The target is a DUF1376 domain-containing protein from Oxalobacteraceae.

Target sequence: MVATRKKKADIWMPLYVSDYLAATMHLSAEQHGAYLLLLMVAWKSEGRLPNDPVQLQAISRLNPVRWKANEAALKAFFFVTSEYWINNRLREELAKANRITEAKARSGRKGAAARWQIDGERMPN

Starting minibinder sequence: SKEDNEKLLKEIKKALKELRKAMEEGEISASVVQRLANQASWAIIFYRVGSRELAELILKMDQIGDEAGAGADPEEAAERLEEVFKEVIEVLRR

Backbone model:
Amino acid sequence: MVATRKKKADIWMPLYVSDYLAATMHLSAEQHGAYLLLLMVAWKSEGRLPNDPVQLQAISRLNPVRWKANEAALKAFFFVTSEYWINNRLREELAKANRITEAKARSGRKGAAARWQIDGERMPN
Amino acid sequence: SKEDNEKLLKEIKKALKELRKAMEEGEISASVVQRLANQASWAIIFYRVGSRELAELILKMDQIGDEAGAGADPEEAAERLEEVFKEVIEVLRR
């Protein structure tokens, strides 16, 4: 049985507790919640979000007043282009996860360019 | 993807069926409206990132839920929510 490593990108996201907490010591609980949701959706979306206030507000689950009040604090965690909000740390982790996942799946089937699986098949869980 | 669209459609139809049942049984409340609006909004976020049209419908559902929680008539809120669920379904069937 070959464990498809697409499973890690679909099921879990690496969150390094100390790094996260150190970078977010200035955030309120509301901002943490919104930021975490933005990160999880970006993780599922190639490490980027549409640069569209309507979509970003919906993803954050903040109402319009709270979105406006918190947008700047959340935006500060992203590199913003005309098309996307990009979290560079998250993209680095996603690229690493995909390389490891694909490499482990492919080394079991003599696959192409190596990518390493972050976590193996977890049958009990 | 096509599978994600089908799963989302299934979740929205499930929420719509539950909403209609509550309306038929006279069991609409602000909490029911808020729960079903939130359930549908989350389903869209989970399956269909990248659609502004669906995001606008999320915001509409969220507003309906917030207004119901703030004292708007729950039966009227439920009717408005039903209409938005139907709009979501139409978008997904295109």

All structures here are computed, and every statement about binding is a prediction drawn from a modeled interface rather than a measurement.

## Candidate 1

S51N+A55K+E56I+L59I is predicted to bind far more weakly than the starting design, which remains the template. In the template's third helix, A55 lies against target V54 and Q55, and L59 against target Q57 and A58, while S51 and E56 only graze the target. The candidate cannot be placed reliably, so its contacts are unknown. A long lysine may not fit where alanine sat, but any of the replacements could be responsible.

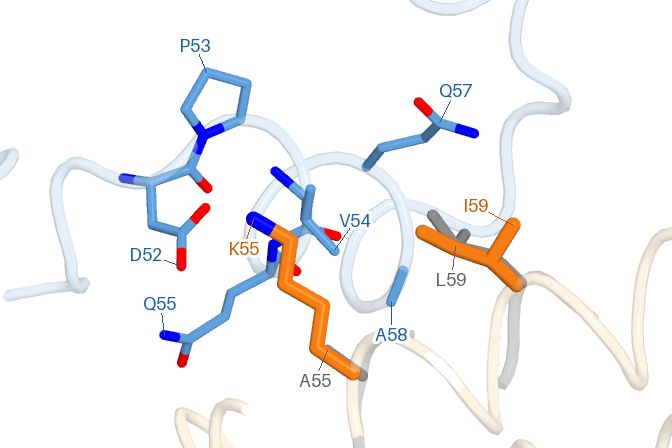
A55K and L59I laid onto the earlier design's pose near target V54, Q55, Q57 and A58, with old side chains gray, new ones orange and target residues blue. These views use one predicted model apiece and draw its polar contacts as dashes; the description keeps to bonds found in a majority of the models.

## Candidate 2

With A43S+R48Y+E56K+A70Q, predicted affinity increases. Binder R48, in the loop between the second and third helices, had no lasting contact. Tyrosine there rests against target V41 and I59 and hydrogen-bonds to target Q55, pairing a ring suited to nonpolar neighbors with a polar tip. Binder V49 and G50 give up their own interactions with target V41 and Q55, respectively. The other replacements make little or no contact, so Y48 is the likeliest contributor, though it is not tested alone. This candidate becomes the template.

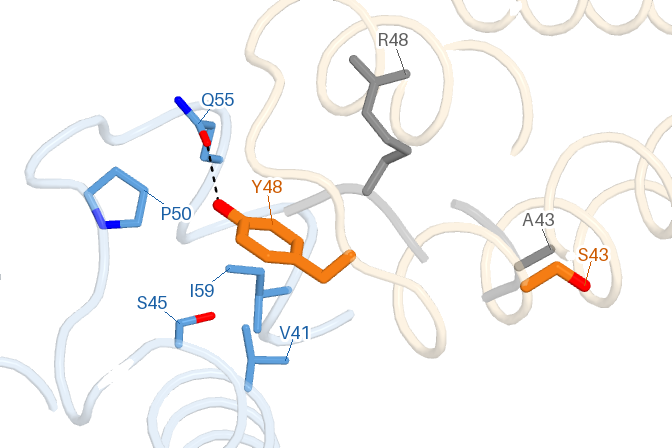
R48Y and A43S, with target V41, Q55 and I59.

## Candidate 3

S41A+Y48H+R52V is predicted to be severely damaging. Binder H48 keeps none of the tyrosine's contacts. In the third helix, binder R52 formed a salt bridge with target D52; valine still touches target Q55 but has no charge to offer. Position 41 only brushes target R61 either way. The losses at 48 and 52 could both matter, and the template stays.

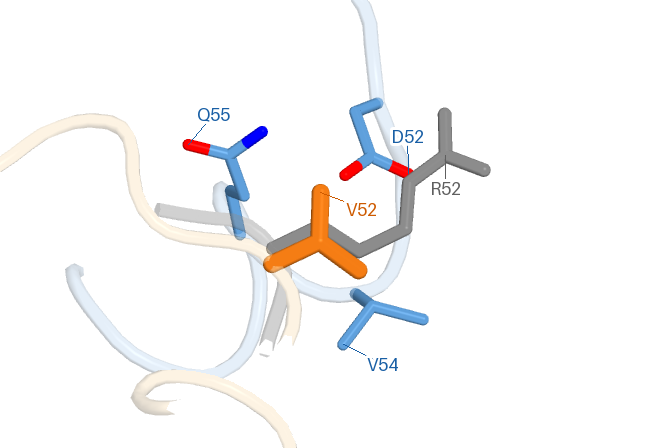
R52V beside target D52, V54 and Q55.

## Candidate 4

N38S is predicted to be tolerated, with essentially no change. Binder N38, in the second helix, hydrogen-bonds to target R61, and the shorter serine makes no steady contact. That bond therefore seems to contribute little. The template keeps asparagine.

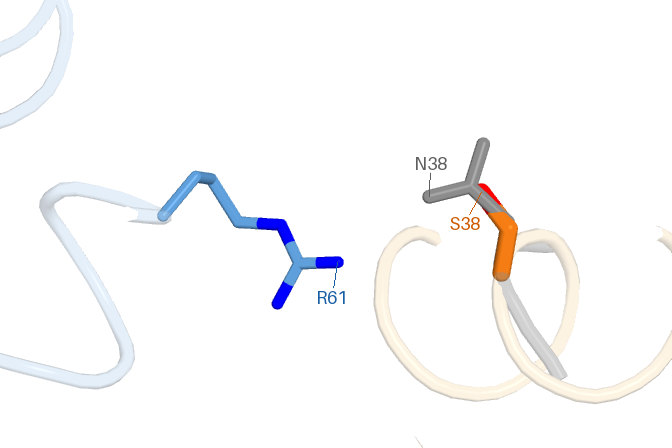
N38S near target R61.

## Candidate 5

The combination K7L+S41A+I45G+F46I is computed to be unfavorable and is not kept. Binder I45 leaned against target R61, whereas glycine has no side chain and only skims target V41. The binder shifts: Y48 loses its contacts, and V49 and G50 resume their earlier ones. Positions 7, 41 and 46 make little or no contact before or after. Glycine removes nonpolar surface and tends to loosen a helix, making I45G a plausible cause.

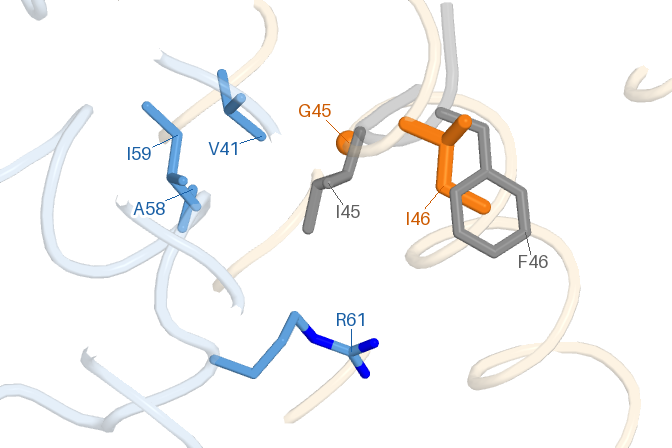
I45G and F46I, with target V41, A58, I59 and R61.

## Candidate 6

S51D leaves predicted affinity about the same. This loop position only grazes target Q55 as either serine or aspartate, which may be why the added charge matters little. Binder I45 loses its contact with target R61 without evident cost. The template is unchanged.

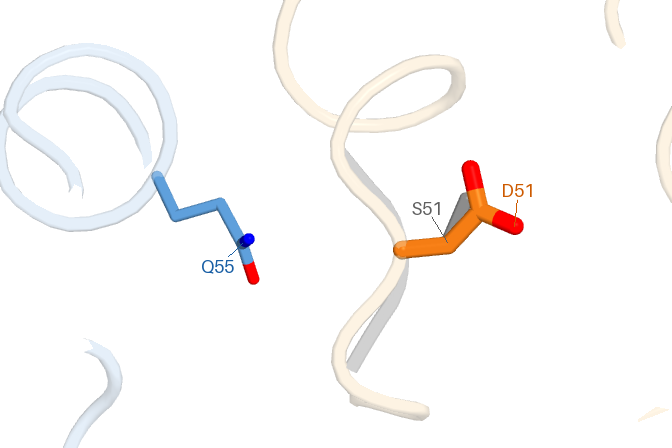
S51D next to target Q55.

## Candidate 7

Predicted affinity decreases with K7Y+W42F+Y48D+G50K. Binder W42, in the second helix, lay against target L37 and R61, which the smaller phenylalanine hardly reaches. Binder D48 finds a hydrogen bond to target S45 but abandons the tyrosine's partners, and binder R52 slips off target Q55. Positions 7 and 50 contribute little contact in either form. A new polar bond apparently cannot offset these losses, and the candidate is dropped.

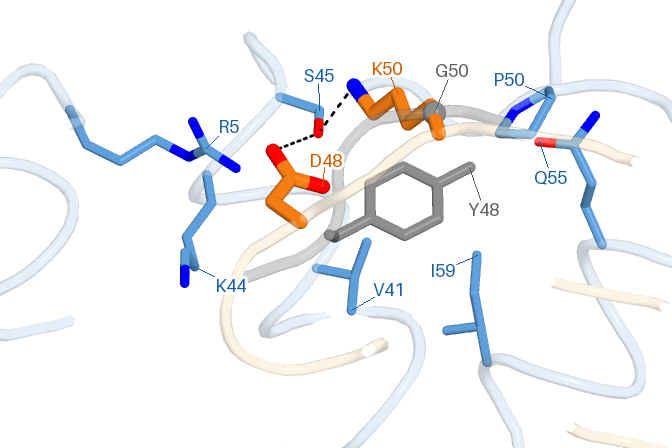
Y48D and G50K, with target V41, S45, Q55 and I59.

## Candidate 8

Y48F+R52K+L59V is predicted to bind much more weakly, although each replacement looks conservative. Binder F48 lacks the hydroxyl and here holds no steady contact. Binder K52 touches target D52 without forming the salt bridge, suggesting that positive charge does not guarantee arginine's reach and geometry. The shorter binder V59 leaves target Q57 and A58 and only brushes target V54. The effects cannot be separated, and none of these changes is kept.

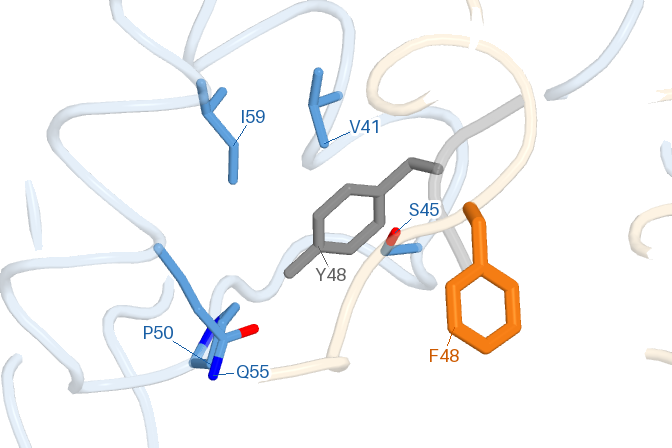
Y48F among target V41, Q55 and I59.

## Candidate 9

R52I alone is computed to be strongly unfavorable. Isoleucine sits against target D52, but the salt bridge and the contact with target Q55 are gone. This isolates position 52 as important, probably because arginine can both lie along the target surface and pair with its carboxylate. The template retains R52.

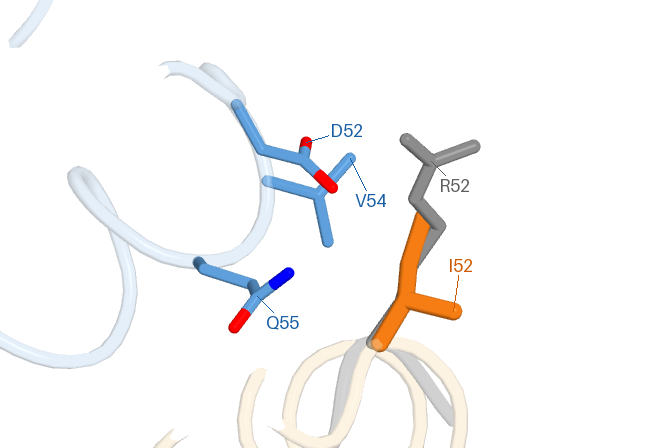
R52I with target D52, V54 and Q55.

## Candidate 10

For E3G+R52Y+A55M, predicted affinity falls sharply. No dependable arrangement of the complex emerges, so new contacts cannot be described. Binder E3 was away from the interface, but tyrosine cannot reproduce the salt bridge to target D52, and methionine adds bulk where alanine met target V54 and Q55. The template stands.

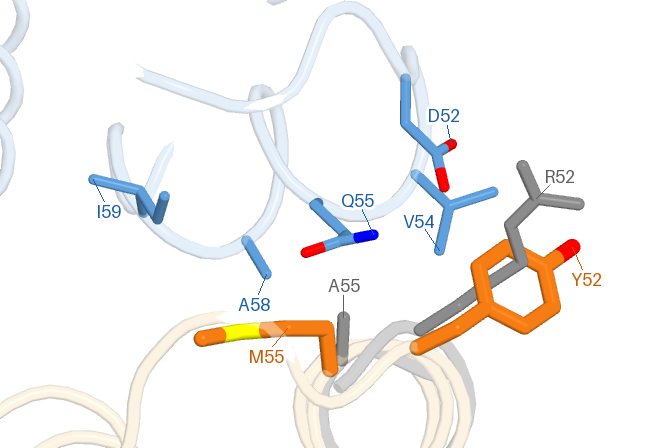
A55M and R52Y, with target D52, V54, Q55, A58 and I59.

## Candidate 11

A55F is predicted to be highly damaging. The ring leaves target V54 and reaches Q55, A58 and I59 on the target, while binder Y48 loses all its interactions, including those with Q55 and I59. New contacts from binder G50 and L59 do not compensate. The phenylalanine seems to compete with the tyrosine, showing how a residue can gain contacts at the expense of the whole interface. A55 stays.

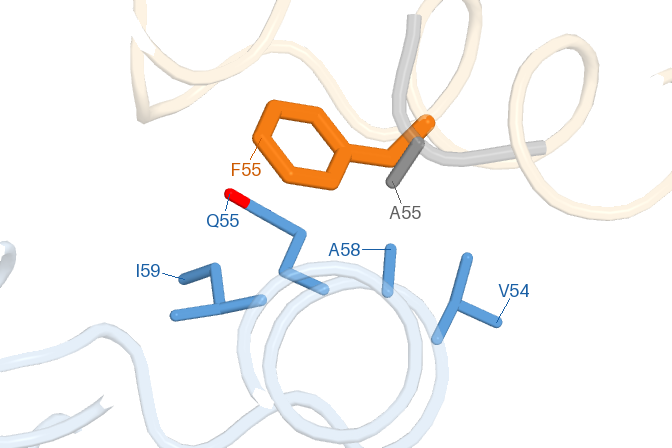
A55F against target V54, Q55, A58 and I59.

## Candidate 12

The single replacement D62E is predicted to bind more weakly. Binder D62, in the third helix, forms a salt bridge with target R61; glutamate carries the same charge but scarcely touches that arginine. Binder Y48 also disengages, with V49 returning to target V41. The extra methylene probably spoils the spacing of the charge pair, so the template keeps aspartate.

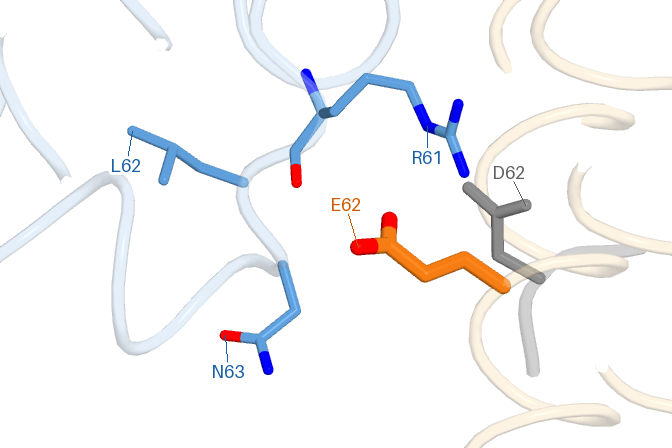
D62E near target R61, L62 and N63.

## Candidate 13

A large drop in predicted affinity follows F46P+A55V+K56R. Locally, little looks amiss: binder V55 keeps alanine's partners, R56 settles against target V54, and P46 skims target K44 as phenylalanine did. Elsewhere, binder N38, R52 and L59 lose interactions with target R61, Q55 and Q57, respectively. Proline may distort the second helix, or branched valine may hold the third slightly away. The candidate is set aside.

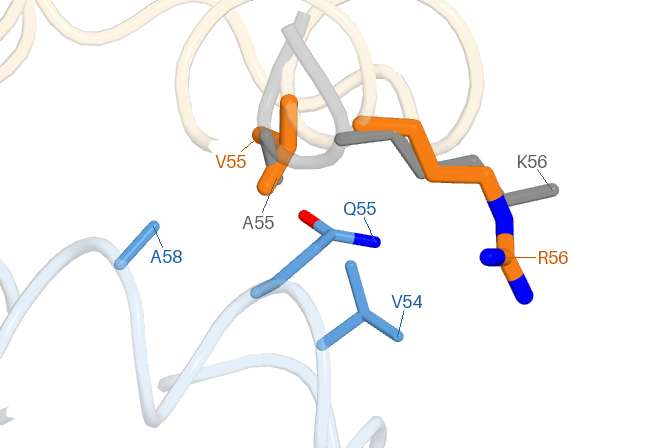
A55V and K56R beside target V54, Q55 and A58.

## Candidate 14

F46K is predicted to be advantageous. Near the end of the binder's second helix, phenylalanine only grazed target K44, and with lysine a backbone hydrogen bond to that residue appears. Removing a poorly buried ring may also help. Because the bond involves backbone, it need not reflect a demand for positive charge. This candidate becomes the template.

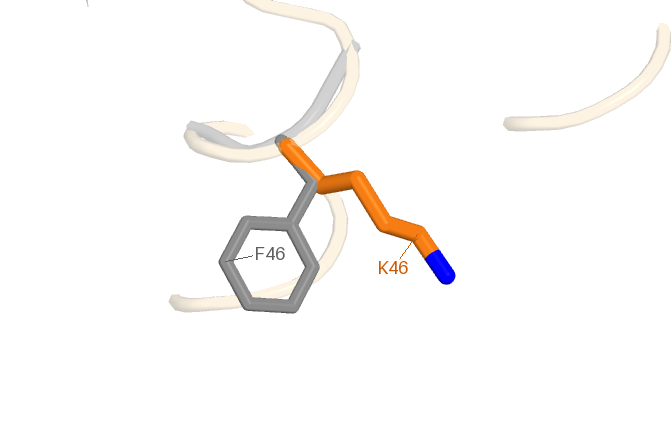
F46K, with no target residue close enough to be drawn.

## Candidate 15

Y48F+A55G+L59E is computed to be very unfavorable. This time binder F48 does contact target V41, P50 and I59, but it cannot hydrogen-bond to target Q55. Binder G55 hardly touches the target, and E59 trades leucine's contacts for a glancing one with target P64. Binder S51 gains a backbone hydrogen bond to target Q55 as R52 loses touch with it. Stripping nonpolar surface from the third helix may explain part of the decline. The template is retained.

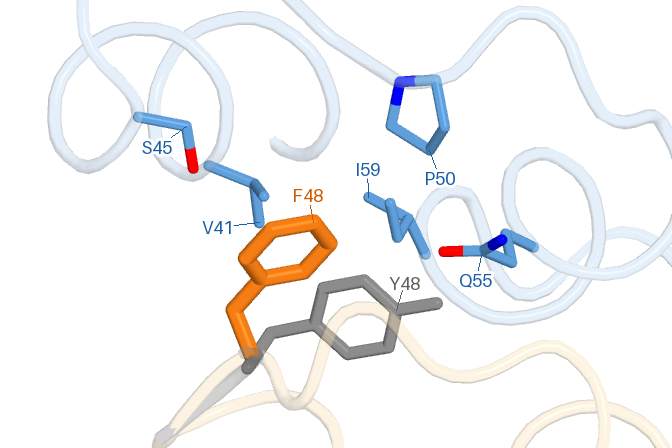
Y48F near target V41, P50, Q55 and I59.

## Candidate 16

N38E+Y48I+A55M is predicted to bind far more weakly. Binder E38 only brushes target R61 despite its complementary charge, and I48 has no lasting contact. Binder M55 extends to target Q55, A58 and I59, as phenylalanine did. This again fits a preference for alanine, though the missing tyrosine confounds the comparison. Nothing is carried forward.

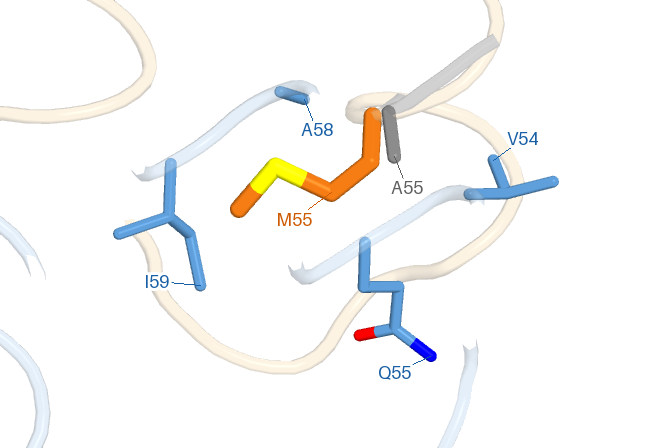
A55M with target V54, Q55, A58 and I59.

## Candidate 17

E3R+W42M+V49P is computed to be favorable. Binder M42 preserves tryptophan's contacts with target L37 and R61, while positions 3 and 49 have no steady contact before or after. Binder S41 and D62 now nestle against target R61, and binder R52 against target D52. Flexible methionine may allow a closer fit, and proline may steady the loop beside Y48, but neither is tested separately. This candidate becomes the template.

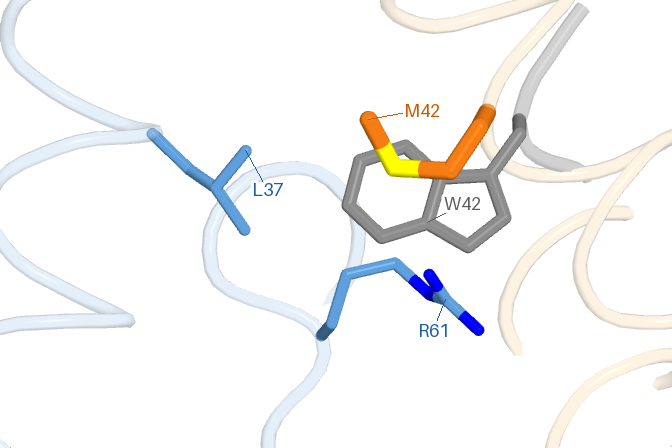
W42M against target L37 and R61.

## Candidate 18

K56Q is predicted to be neutral. Lysine and glutamine both merely graze target V54, consistent with a position at the rim of the interface. Binder D62 sits less snugly against target R61, with no clear penalty. The template keeps lysine.

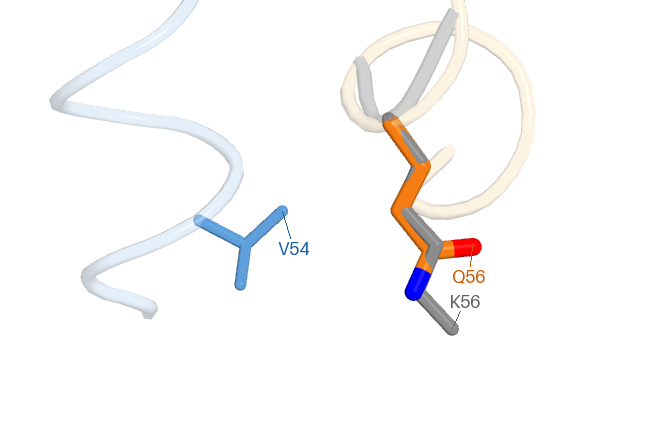
K56Q near target V54.

## Candidate 19

With K46Q+Y48L+R52N+I58W, predicted affinity decreases steeply, and the template stays. The model finds no trustworthy placement for this binder. Leucine cannot supply the tyrosine's hydrogen bond, asparagine cannot form the arginine's salt bridge, and tryptophan adds bulk where binder I58 met target A58. Whether the backbone bond at binder position 46 survives is unknown.

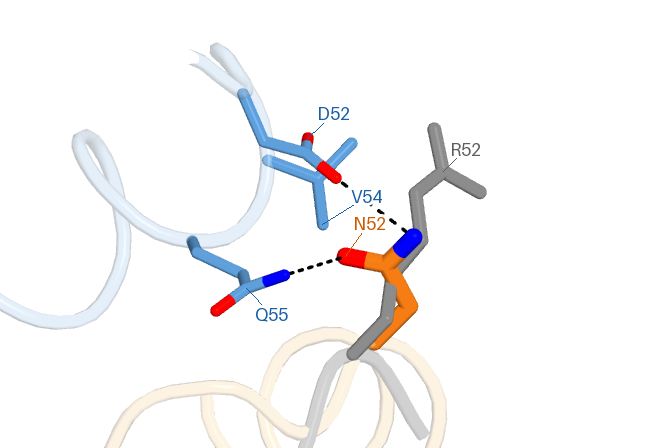
R52N with target D52, V54 and Q55.

## The final design

Candidate 17 is the best overall and is predicted to bind much more tightly than the starting design, with a confidently modeled interface. It carries E3R+W42M+A43S+F46K+R48Y+V49P+E56K+A70Q.

Final sequence: SKRDNEKLLKEIKKALKELRKAMEEGEISASVVQRLANQASMSIIKYYPGSRELAKLILKMDQIGDEAGQGADPEEAAERLEEVFKEVIEVLRR

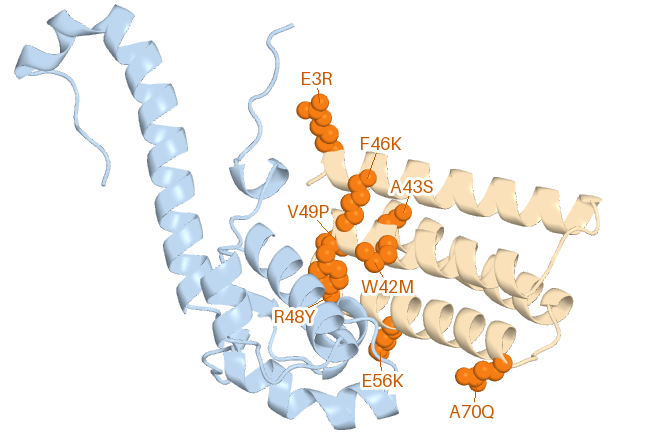
The final complex, with the target pale blue, the binder pale orange and side chains that differ from the start as orange spheres.

## What this target favors

The predictions favor a nonpolar contact surface flanked by precisely spaced charge pairs. The binder's third helix does best with arginine at 52 facing target D52, aspartate at 62 facing target R61, and a small alanine at 55 against target V54 and Q55. Single replacements support each of these choices. Binder I58 and L59 cover target A58, with L59 also reaching Q57, though both are varied only in combinations.

In the binder's loop, tyrosine is favored at 48, with its ring on target V41 and I59 and a hydrogen bond to target Q55. In the second helix, methionine at 42 and isoleucine at 45 supply nonpolar contact around target L37, I59 and R61, and lysine is preferred to phenylalanine at 46. Binder positions 38, 51 and 56 accept the polar alternatives tried singly.

The predictions argue against removing R52, lengthening D62, enlarging A55 or otherwise displacing Y48. Combinations that put glycine or proline into the contacting parts of the helices also fare poorly.